The target was a type II toxin-antitoxin system toxin of the RelE/ParE family, from the Chryseobacterium group.

Its sequence: MFKIRWMPEAEQEYYSTLEYWIEHNKSTEYSLKIMQEVERFEEILISNPHLGKTTNTELSVLKITMLNQFYIYYKVTQRTINIIAFKSTHEDHHKHGLGI

The binder was a nanobody, which began as: QVQLVESGGGLVQAGGSLRLSCAASGFTELIRVMAWFRRAPGKEREFVAAIRLSDGITYYADSVKGRFTISRDHAKNTVSLQMNSLRPEDTAVYYCAARWGAYHEDLTPESFAYWGQGTRVTVSA

Computed backbone of the complex, before any changes:
């Protein structure tokens, strides 16, 4: 069975996003929705690791679009799904170092 | 934003038992893992036990496996650590910790965002 590993940078991007929306909305409601969607994709990826769209063939990076607002970038190694970035769809992608 | 309060520490003789509790308040609906760490005098914090709240899966340090049991209380915002067959080397300050993400390979202090103040456990020979 595949397992999920969040790289430190990706996890910090994810938590910063949750914190941002809590502060912006003065409510946990949207951040909980984000978290529930991430958890849904984590479960799907465990059973279907190559669900995402290939965004860099040489680096084997895959991407999932979530809530039309966020990208989850990941790589698959042996039995591990490595989450390498969590980005807003409006962020400047060429500064991420992902070859995207 | 999340506050954790431990209780149940105290003095106990070797071979005895204690039950620690940790109550979470604040933005608790985002918490996915709760854990116990401990720090003995002169040592670094070490992992003791964790529970993933979504499915109840538990993790234990080898040094406590078979003696300690982590469990989730009815309220789901409270976890307990039942400590049996206590030894003097279990003497430490025990800390409750919480994190949002459910999936993390390492259960180290750096992977937990929220911490309680700690409760002291002393096990006398």
């Amino acid at each position: 069975m595949f397992k999920i590993r969040w790289m430190p940078e990706a996890e910090q991007e994810y938590y910063s996003t949750l914190e941002y929306w809590i502060e912006h909305n003065k409510s946990t409601e949207y951040s909980l929705k984000i978290m529930q969607e991430v958890e849904r994709f984590e479960e799907i990826l465990i059973s279907n690791p190559h669900l995402g769209k290939t965004t860099n063939t040489e680096l084997s990076v895959l991407k999932i679009t979530m809530l039309n607002q966020f990208y989850i970038y990941y790589k698959v190694t042996q039995r591990t799904i490595n989450i390498i970035a969590f980005k807003s769809t409006h962020e400047d992608h060429h500064k991420h170092g992902l070859g995207i | 934003q999340v506050q954790l309060v431990e209780s149940g520490g105290g003095l106990v003789q070797a071979g005895g038992s204690l039950r620690l509790s940790c109550a979470a308040s604040g933005f608790t609906e985002l918490i996915r893992v709760m854990a116990w760490f401990r720090r003995a005098p002169g040592k670094e914090r070490e992992f003791v036990a964790a529970i993933r709240l979504s499915d109840g899966i538990t993790y234990y340090a080898d040094s406590v496996k078979g003696r300690f049991t982590i469990s989730r209380d009815h309220a789901k915002n409270t976890v307990s650590l039942q400590m049996n067959s206590l030894r003097p080397e279990d003497t430490a300050v025990y800390y409750c910790a919480a994190r949002w993400g459910a999936y993390h390979e390492d259960l180290t202090p750096e992977s937990f965002a929220y911490w309680g103040q700690g409760t002291r456990v002393t096990v006398s020979a």

The site combined a helical face, carrying the target's Tyr15, Met35 and several glutamates, with a strand running from Lys3 to Trp6. The nanobody's CDR1 loop lay against the helices, while CDR3 reached both the helices and the strand. Numbering runs sequentially along each chain and follows no antibody scheme. Please take every effect on binding as a prediction, drawn from structures that were themselves modeled.

## Trial 1: Arg32Thr

We begin in CDR1, where threonine replaced Arg32, which lay against the target's Met35 and formed a salt bridge with its Glu39. The variant was expected to be a much weaker binder than the starting design, which remained the current lead. No reliable bound structure emerged, but a short, neutral side chain would presumably lose both the reach and the charge pairing.

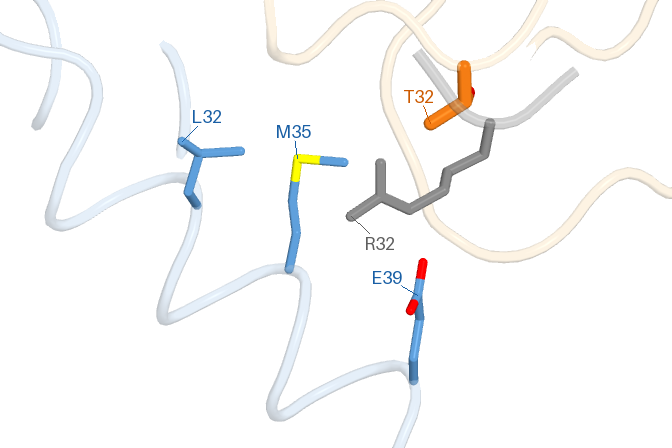
Arg32Thr is shown with the old side chain in gray, the new one in orange, and target residues Leu32, Met35 and Glu39 in blue. Dashes in these pictures mark polar contacts in a single prediction; the discussion ignores those that don't recur across predictions.

## Trial 2: Arg32Tyr

Next, tyrosine took the place of that arginine beside the target's Met35 and Glu39. A far weaker binder was expected, and the substitution was dropped. The complex could not be modeled with confidence, though the result suggested that bulk could not stand in for a positive charge.

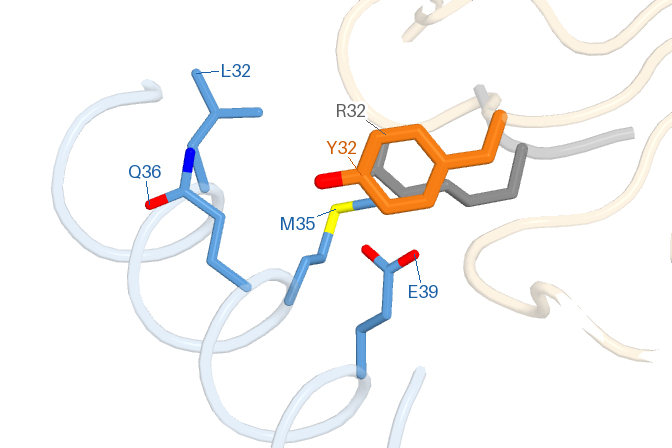
Arg32Tyr appears beside target residues Leu32, Met35, Gln36 and Glu39.

## Trial 3: Tyr103Ile

Over in CDR3, Tyr103 rested on the target's Ile4, Glu42 and Ile46, and it became isoleucine. Binding was expected to be about the same, so the current lead stood. Ile103 made no consistent contact, while the binder's Leu30 picked up the target's Leu18. Perhaps the tyrosine contributed little in this design, or the added packing offset its loss.

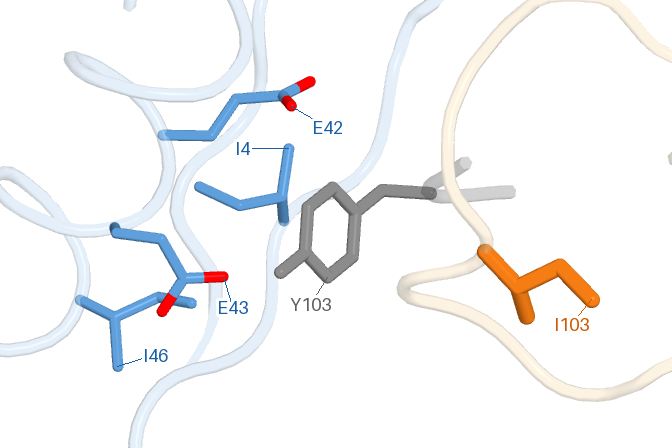
Tyr103Ile is drawn with target residues Ile4, Glu42, Glu43 and Ile46.

## Trial 4: Tyr103Met

Flexible methionine then replaced the same tyrosine over the target's Ile4, Glu42 and Ile46. This design was expected to be neither a stronger nor a weaker binder, and it was not kept. Met103 found no lasting partner, although the binder's Trp100 gained contact with the target's Ile22. The ring again appeared dispensable in the starting design.

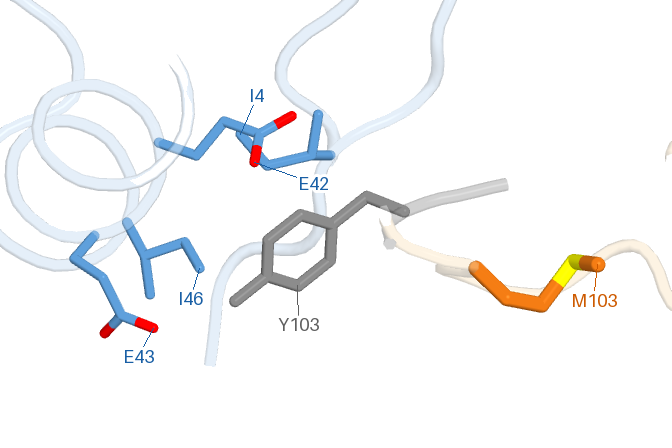
Target residues Ile4, Glu42, Glu43 and Ile46 accompany Tyr103Met.

## Trial 5: Glu105Ile

Glu105 in CDR3 formed salt bridges with Lys3 and Arg5 on the target's strand. With isoleucine in its place, the nanobody was expected to be a much stronger binder, and it became the current lead.

Ile105 lay along the target's Lys3, Ile4 and Arg5 and made a backbone-to-backbone hydrogen bond with Ile4. Nearby, the binder's His104 gained packing against the target's Arg5 and a hydrogen bond to the backbone of its Trp6, while the binder's Tyr103 reached the target's Glu39. Why might giving up salt bridges help? Exposed charge pairs often earn little in water, and beta-branched isoleucine favors an extended backbone, which probably helped the loop pair with the strand.

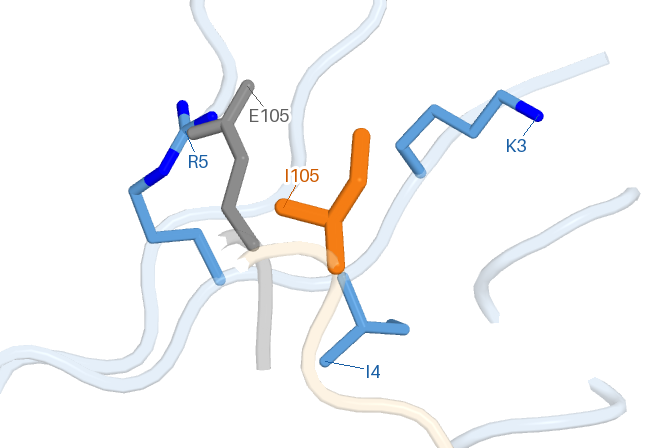
Glu105Ile is shown with target residues Lys3, Ile4 and Arg5.

## Trial 6: Tyr103Phe

In the current lead, Tyr103 touched the target's Ile4, Glu39, Glu42, Glu43 and Ile46, and hydrogen bonded to Glu43. Phenylalanine removed just its hydroxyl. The result was expected to be a much weaker binder, so tyrosine stayed.

Phe103 lay against the target's Trp6 instead. The binder's His104 lost its hold on the target's Arg5 and Trp6, although the binder's Trp100 gained the target's Ile22. The hydroxyl may have anchored the loop arrangement that came with Ile105, which would explain why replacing tyrosine had been tolerated earlier.

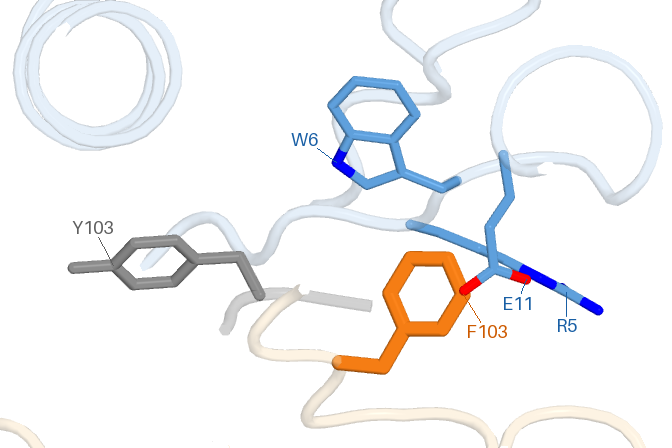
Tyr103Phe is shown with the old binder overlaid on the new pose, near target residues Arg5, Trp6 and Glu11.

## Trial 7: Arg32Trp

Back in CDR1, Arg32 still met the target's Met35 and Glu39 when it was exchanged for tryptophan. The expectation was a far weaker binder, leaving the current lead in place. There was no trustworthy pose to inspect, but a larger ring apparently did not make up for the salt bridge either.

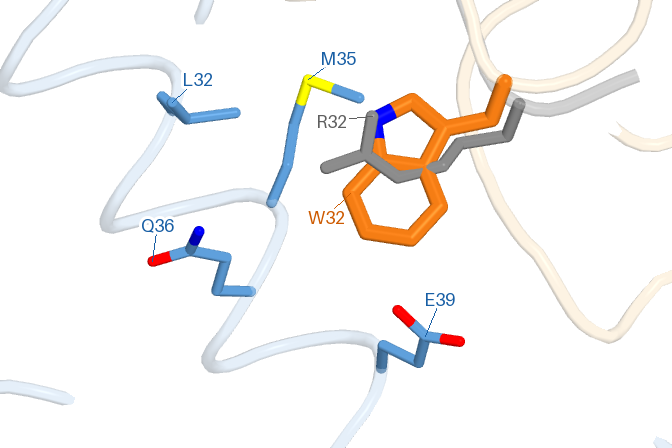
Arg32Trp appears with target residues Leu32, Met35, Gln36 and Glu39.

## Trial 8: Ala102Arg

Ala102 in CDR3, which only grazed the target's Glu39, became arginine. This variant was expected to be a much weaker binder and was set aside.

Arg102 did form salt bridges with the target's Glu42 and Glu43, besides lying against Glu39 and hydrogen bonding to its backbone. However, the binder's Tyr103 lost packing against the target's Glu39 and Glu43, as did its His104 against the target's Arg5. The long side chain probably gained its contacts by displacing more useful ones.

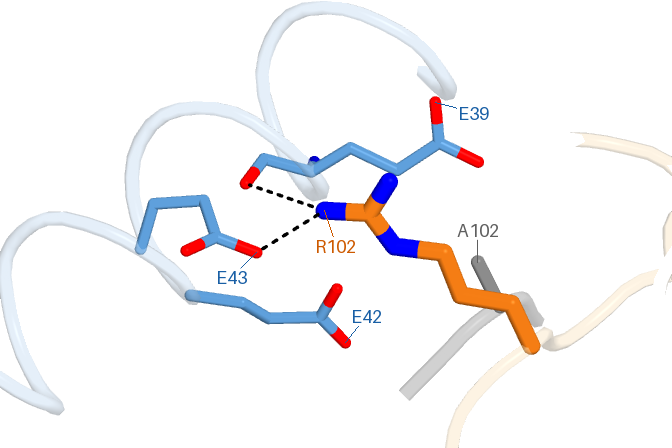
Ala102Arg is drawn beside target residues Glu39, Glu42 and Glu43.

## Trial 9: Ala113Gly

Near the end of CDR3, Ala113 leaned on the target's Tyr15 and was changed to glycine. A stronger binder was expected, and Gly113 joined Ile105 in the current lead. The glycine had no persistent contact with the target, so the contacts did not explain the gain. Extra backbone freedom may have let the loop settle more comfortably.

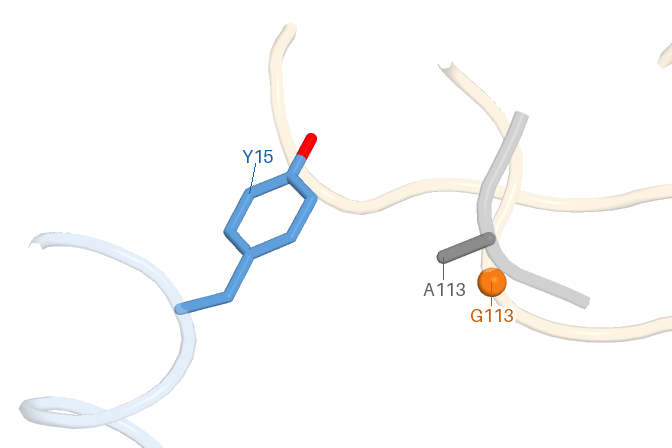
Ala113Gly is shown next to the target's Tyr15.

## Trial 10: Asp106Glu

Asp106 in CDR3 sat against the target's Arg5 and formed a salt bridge with it. Glutamate kept the charge and added one methylene. The design was expected to be a far weaker binder, and aspartate was retained. Glu106 preserved the salt bridge but lost the packing, hinting that a close fit mattered, though that small change hardly accounted for so large an effect.

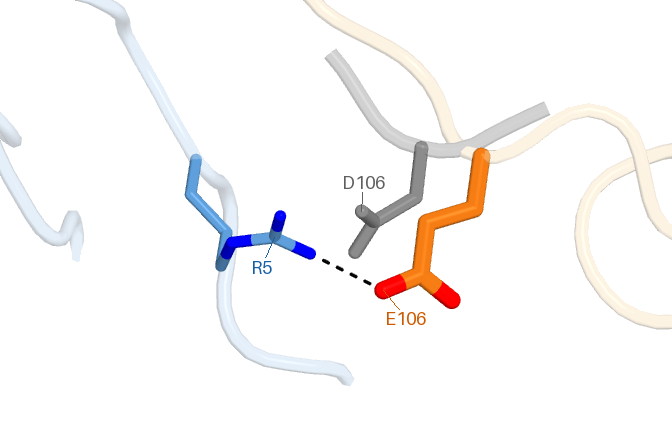
Asp106Glu appears with the target's Arg5.

## Trial 11: Trp100His

Histidine was tried in place of Trp100, the CDR3 residue spread across the target's Tyr15, Leu18, Glu19 and Met35. Compared with the current lead, this was expected to be a much weaker binder, and it went no further. Its placement on the target was uncertain. A smaller, more polar ring likely could not cover this largely hydrophobic patch.

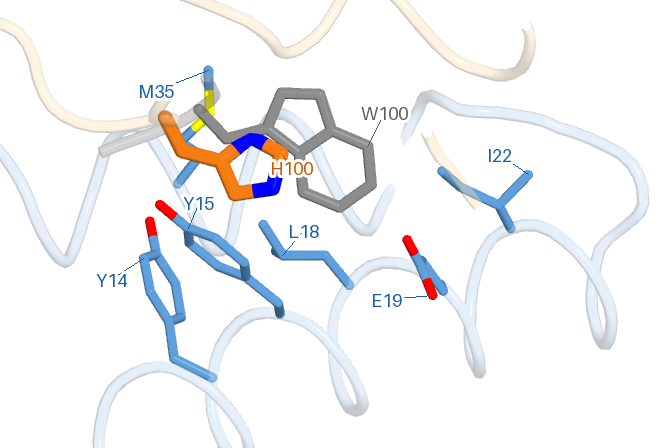
Trp100His is shown among target residues Tyr14, Tyr15, Leu18, Glu19, Ile22 and Met35.

## Trial 12: Ala102Glu

The binder's Ala102, now resting against the target's Glu39, was changed to glutamate. A much weaker binder was expected, so alanine remained. No dependable complex was obtained. Added bulk in a tight spot was a plausible cause, perhaps compounded by repulsion from the target's glutamates.

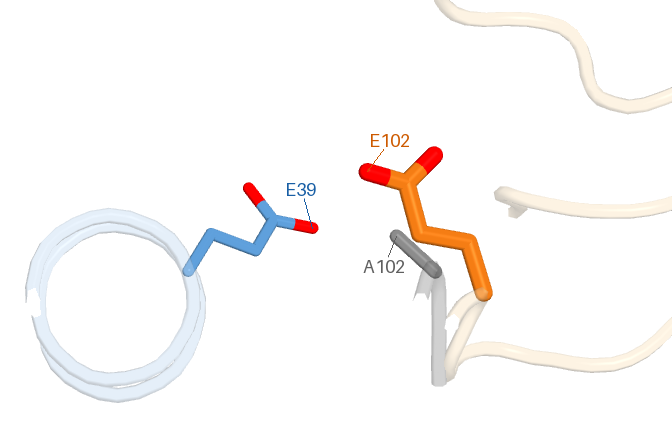
Ala102Glu is drawn with the target's Glu39.

## Trial 13: Ile105Val

Valine shortened the binder's Ile105, which lay along the target's Lys3, Ile4 and Arg5 and shared a backbone hydrogen bond with Ile4. The variant was expected to be a comparable binder, and the current lead kept isoleucine. Val105 preserved all those interactions, supporting the idea that beta branching and backbone pairing mattered more than the extra carbon.

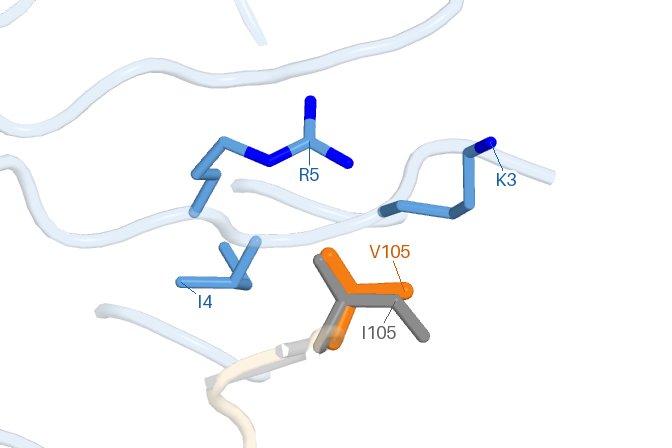
Target residues Lys3, Ile4 and Arg5 are shown with Ile105Val.

## Trial 14: Ala102Lys

Lysine replaced the binder's Ala102 at its contact with the target's Glu39. This nanobody was expected to be a far weaker binder and was not carried forward. Lys102 still touched Glu39, but the binder's His104 lost its packing and hydrogen bond with the target's Trp6, and Ile105 lost its backbone bond to the target's Ile4. Since long side chains of either charge had fared poorly here, size seemed the common problem.

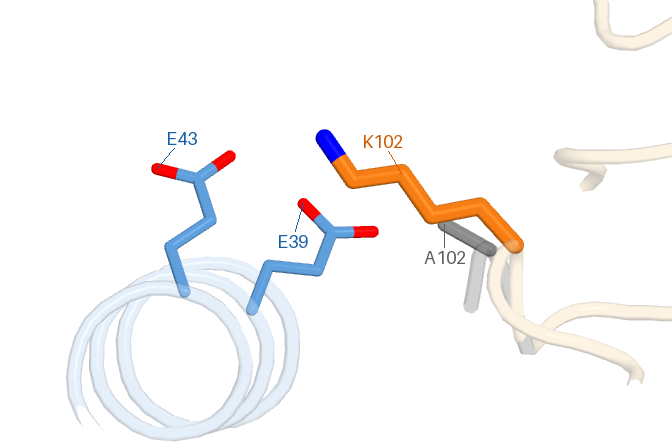
Ala102Lys appears beside target residues Glu39 and Glu43.

## Trial 15: Gly101Leu

Gly101 in CDR3 hydrogen bonded through its backbone to the target's Tyr15. With leucine there, the design was expected to be a stronger binder, and it became the current lead, retaining Ile105 and Gly113.

Leu101 nestled among the target's Trp6, Glu11, Tyr14 and Tyr15, while the backbone of the binder's Trp100 took over the hydrogen bond to Tyr15. Leucine probably filled an aromatic-lined space that glycine had left open.

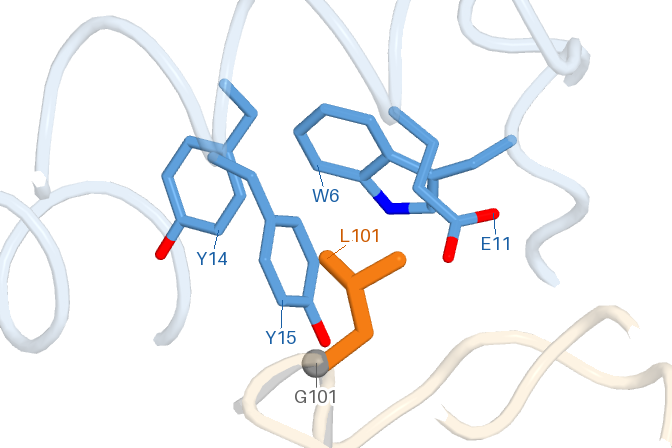
Gly101Leu is shown with target residues Trp6, Glu11, Tyr14 and Tyr15.

## Trial 16: Leu30Val

Leu30 in CDR1 contacted the target's Ile22, Thr28, Leu32 and Met35, and was replaced by valine. Little change in binding was expected, and leucine stayed. Val30 kept all those partners except Ile22, which the binder's Trp100 picked up, possibly compensating for the shorter side chain.

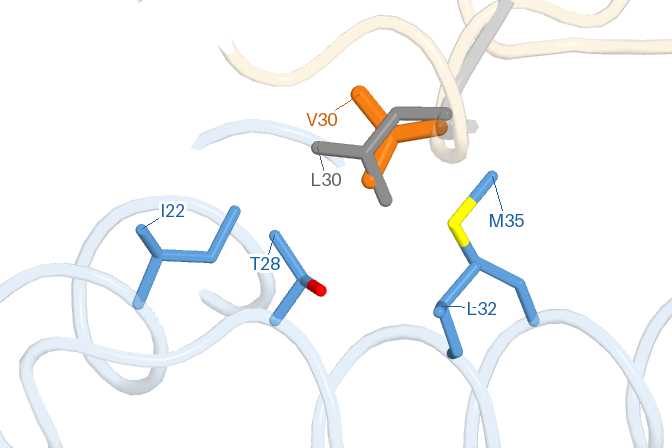
Leu30Val is drawn with target residues Ile22, Thr28, Leu32 and Met35.

## Trial 17: Arg32Asn

Asparagine was substituted for the binder's Arg32, still lying against the target's Met35 and paired with its Glu39. The variant was expected to be a much weaker binder, and the current lead was unchanged. No convincing bound arrangement emerged. Like threonine, tyrosine and tryptophan, asparagine lacked a positive charge on a long arm, which was probably what this position needed.

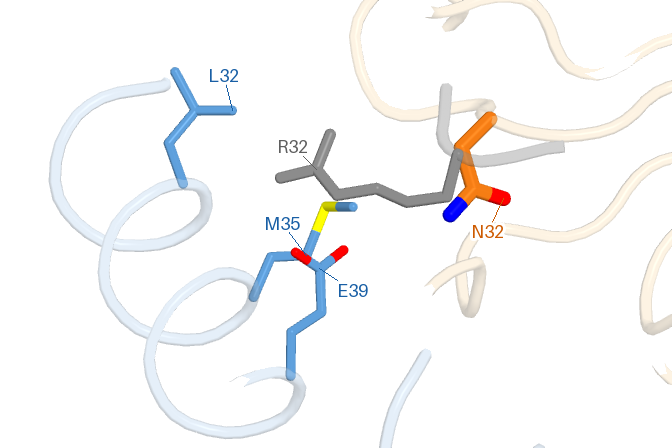
Arg32Asn appears with target residues Leu32, Met35 and Glu39.

## The resulting design

The best design overall combined Gly101Leu, Glu105Ile and Ala113Gly. It was expected to be a much stronger binder than the starting nanobody, and its interface was modeled with confidence.

Its sequence: QVQLVESGGGLVQAGGSLRLSCAASGFTELIRVMAWFRRAPGKEREFVAAIRLSDGITYYADSVKGRFTISRDHAKNTVSLQMNSLRPEDTAVYYCAARWLAYHIDLTPESFGYWGQGTRVTVSA

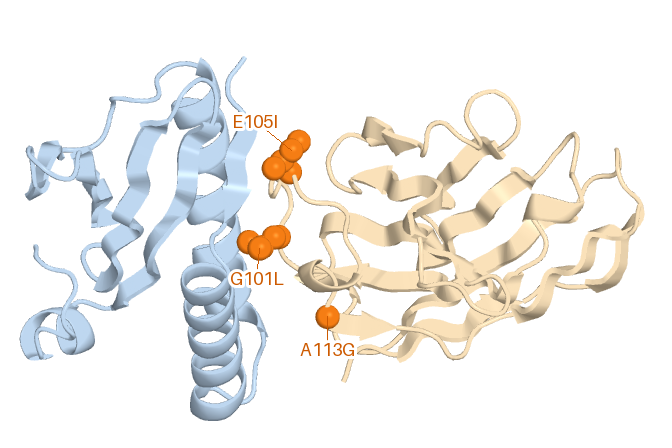
The whole final complex shows the target in pale blue and the binder in pale orange, with side chains that differ from the start as orange spheres.

So what did this target want from a binder? On the helical face, the predictions favored a long, positive side chain at binder position 32 to meet the target's Glu39, a broad aromatic ring at 100, and hydrophobic leucine at 101 against the target's aromatic residues. Along the strand, they favored a nonpolar, beta-branched residue at 105, either isoleucine or valine, with its backbone paired to the target's Ile4. Around it, the binder's His104 held the target's Trp6, and its Tyr103 bonded to the target's Glu43. Glycine was preferred to alanine at 113, while position 30 accepted leucine or valine.

The predictions argued against neutral replacements for the binder's Arg32, shrinking Trp100 to histidine, lengthening Asp106, and removing the Tyr103 hydroxyl once Ile105 was present. They also favored keeping position 102 small, since even new salt bridges there came with lost neighboring contacts and much weaker predicted binding.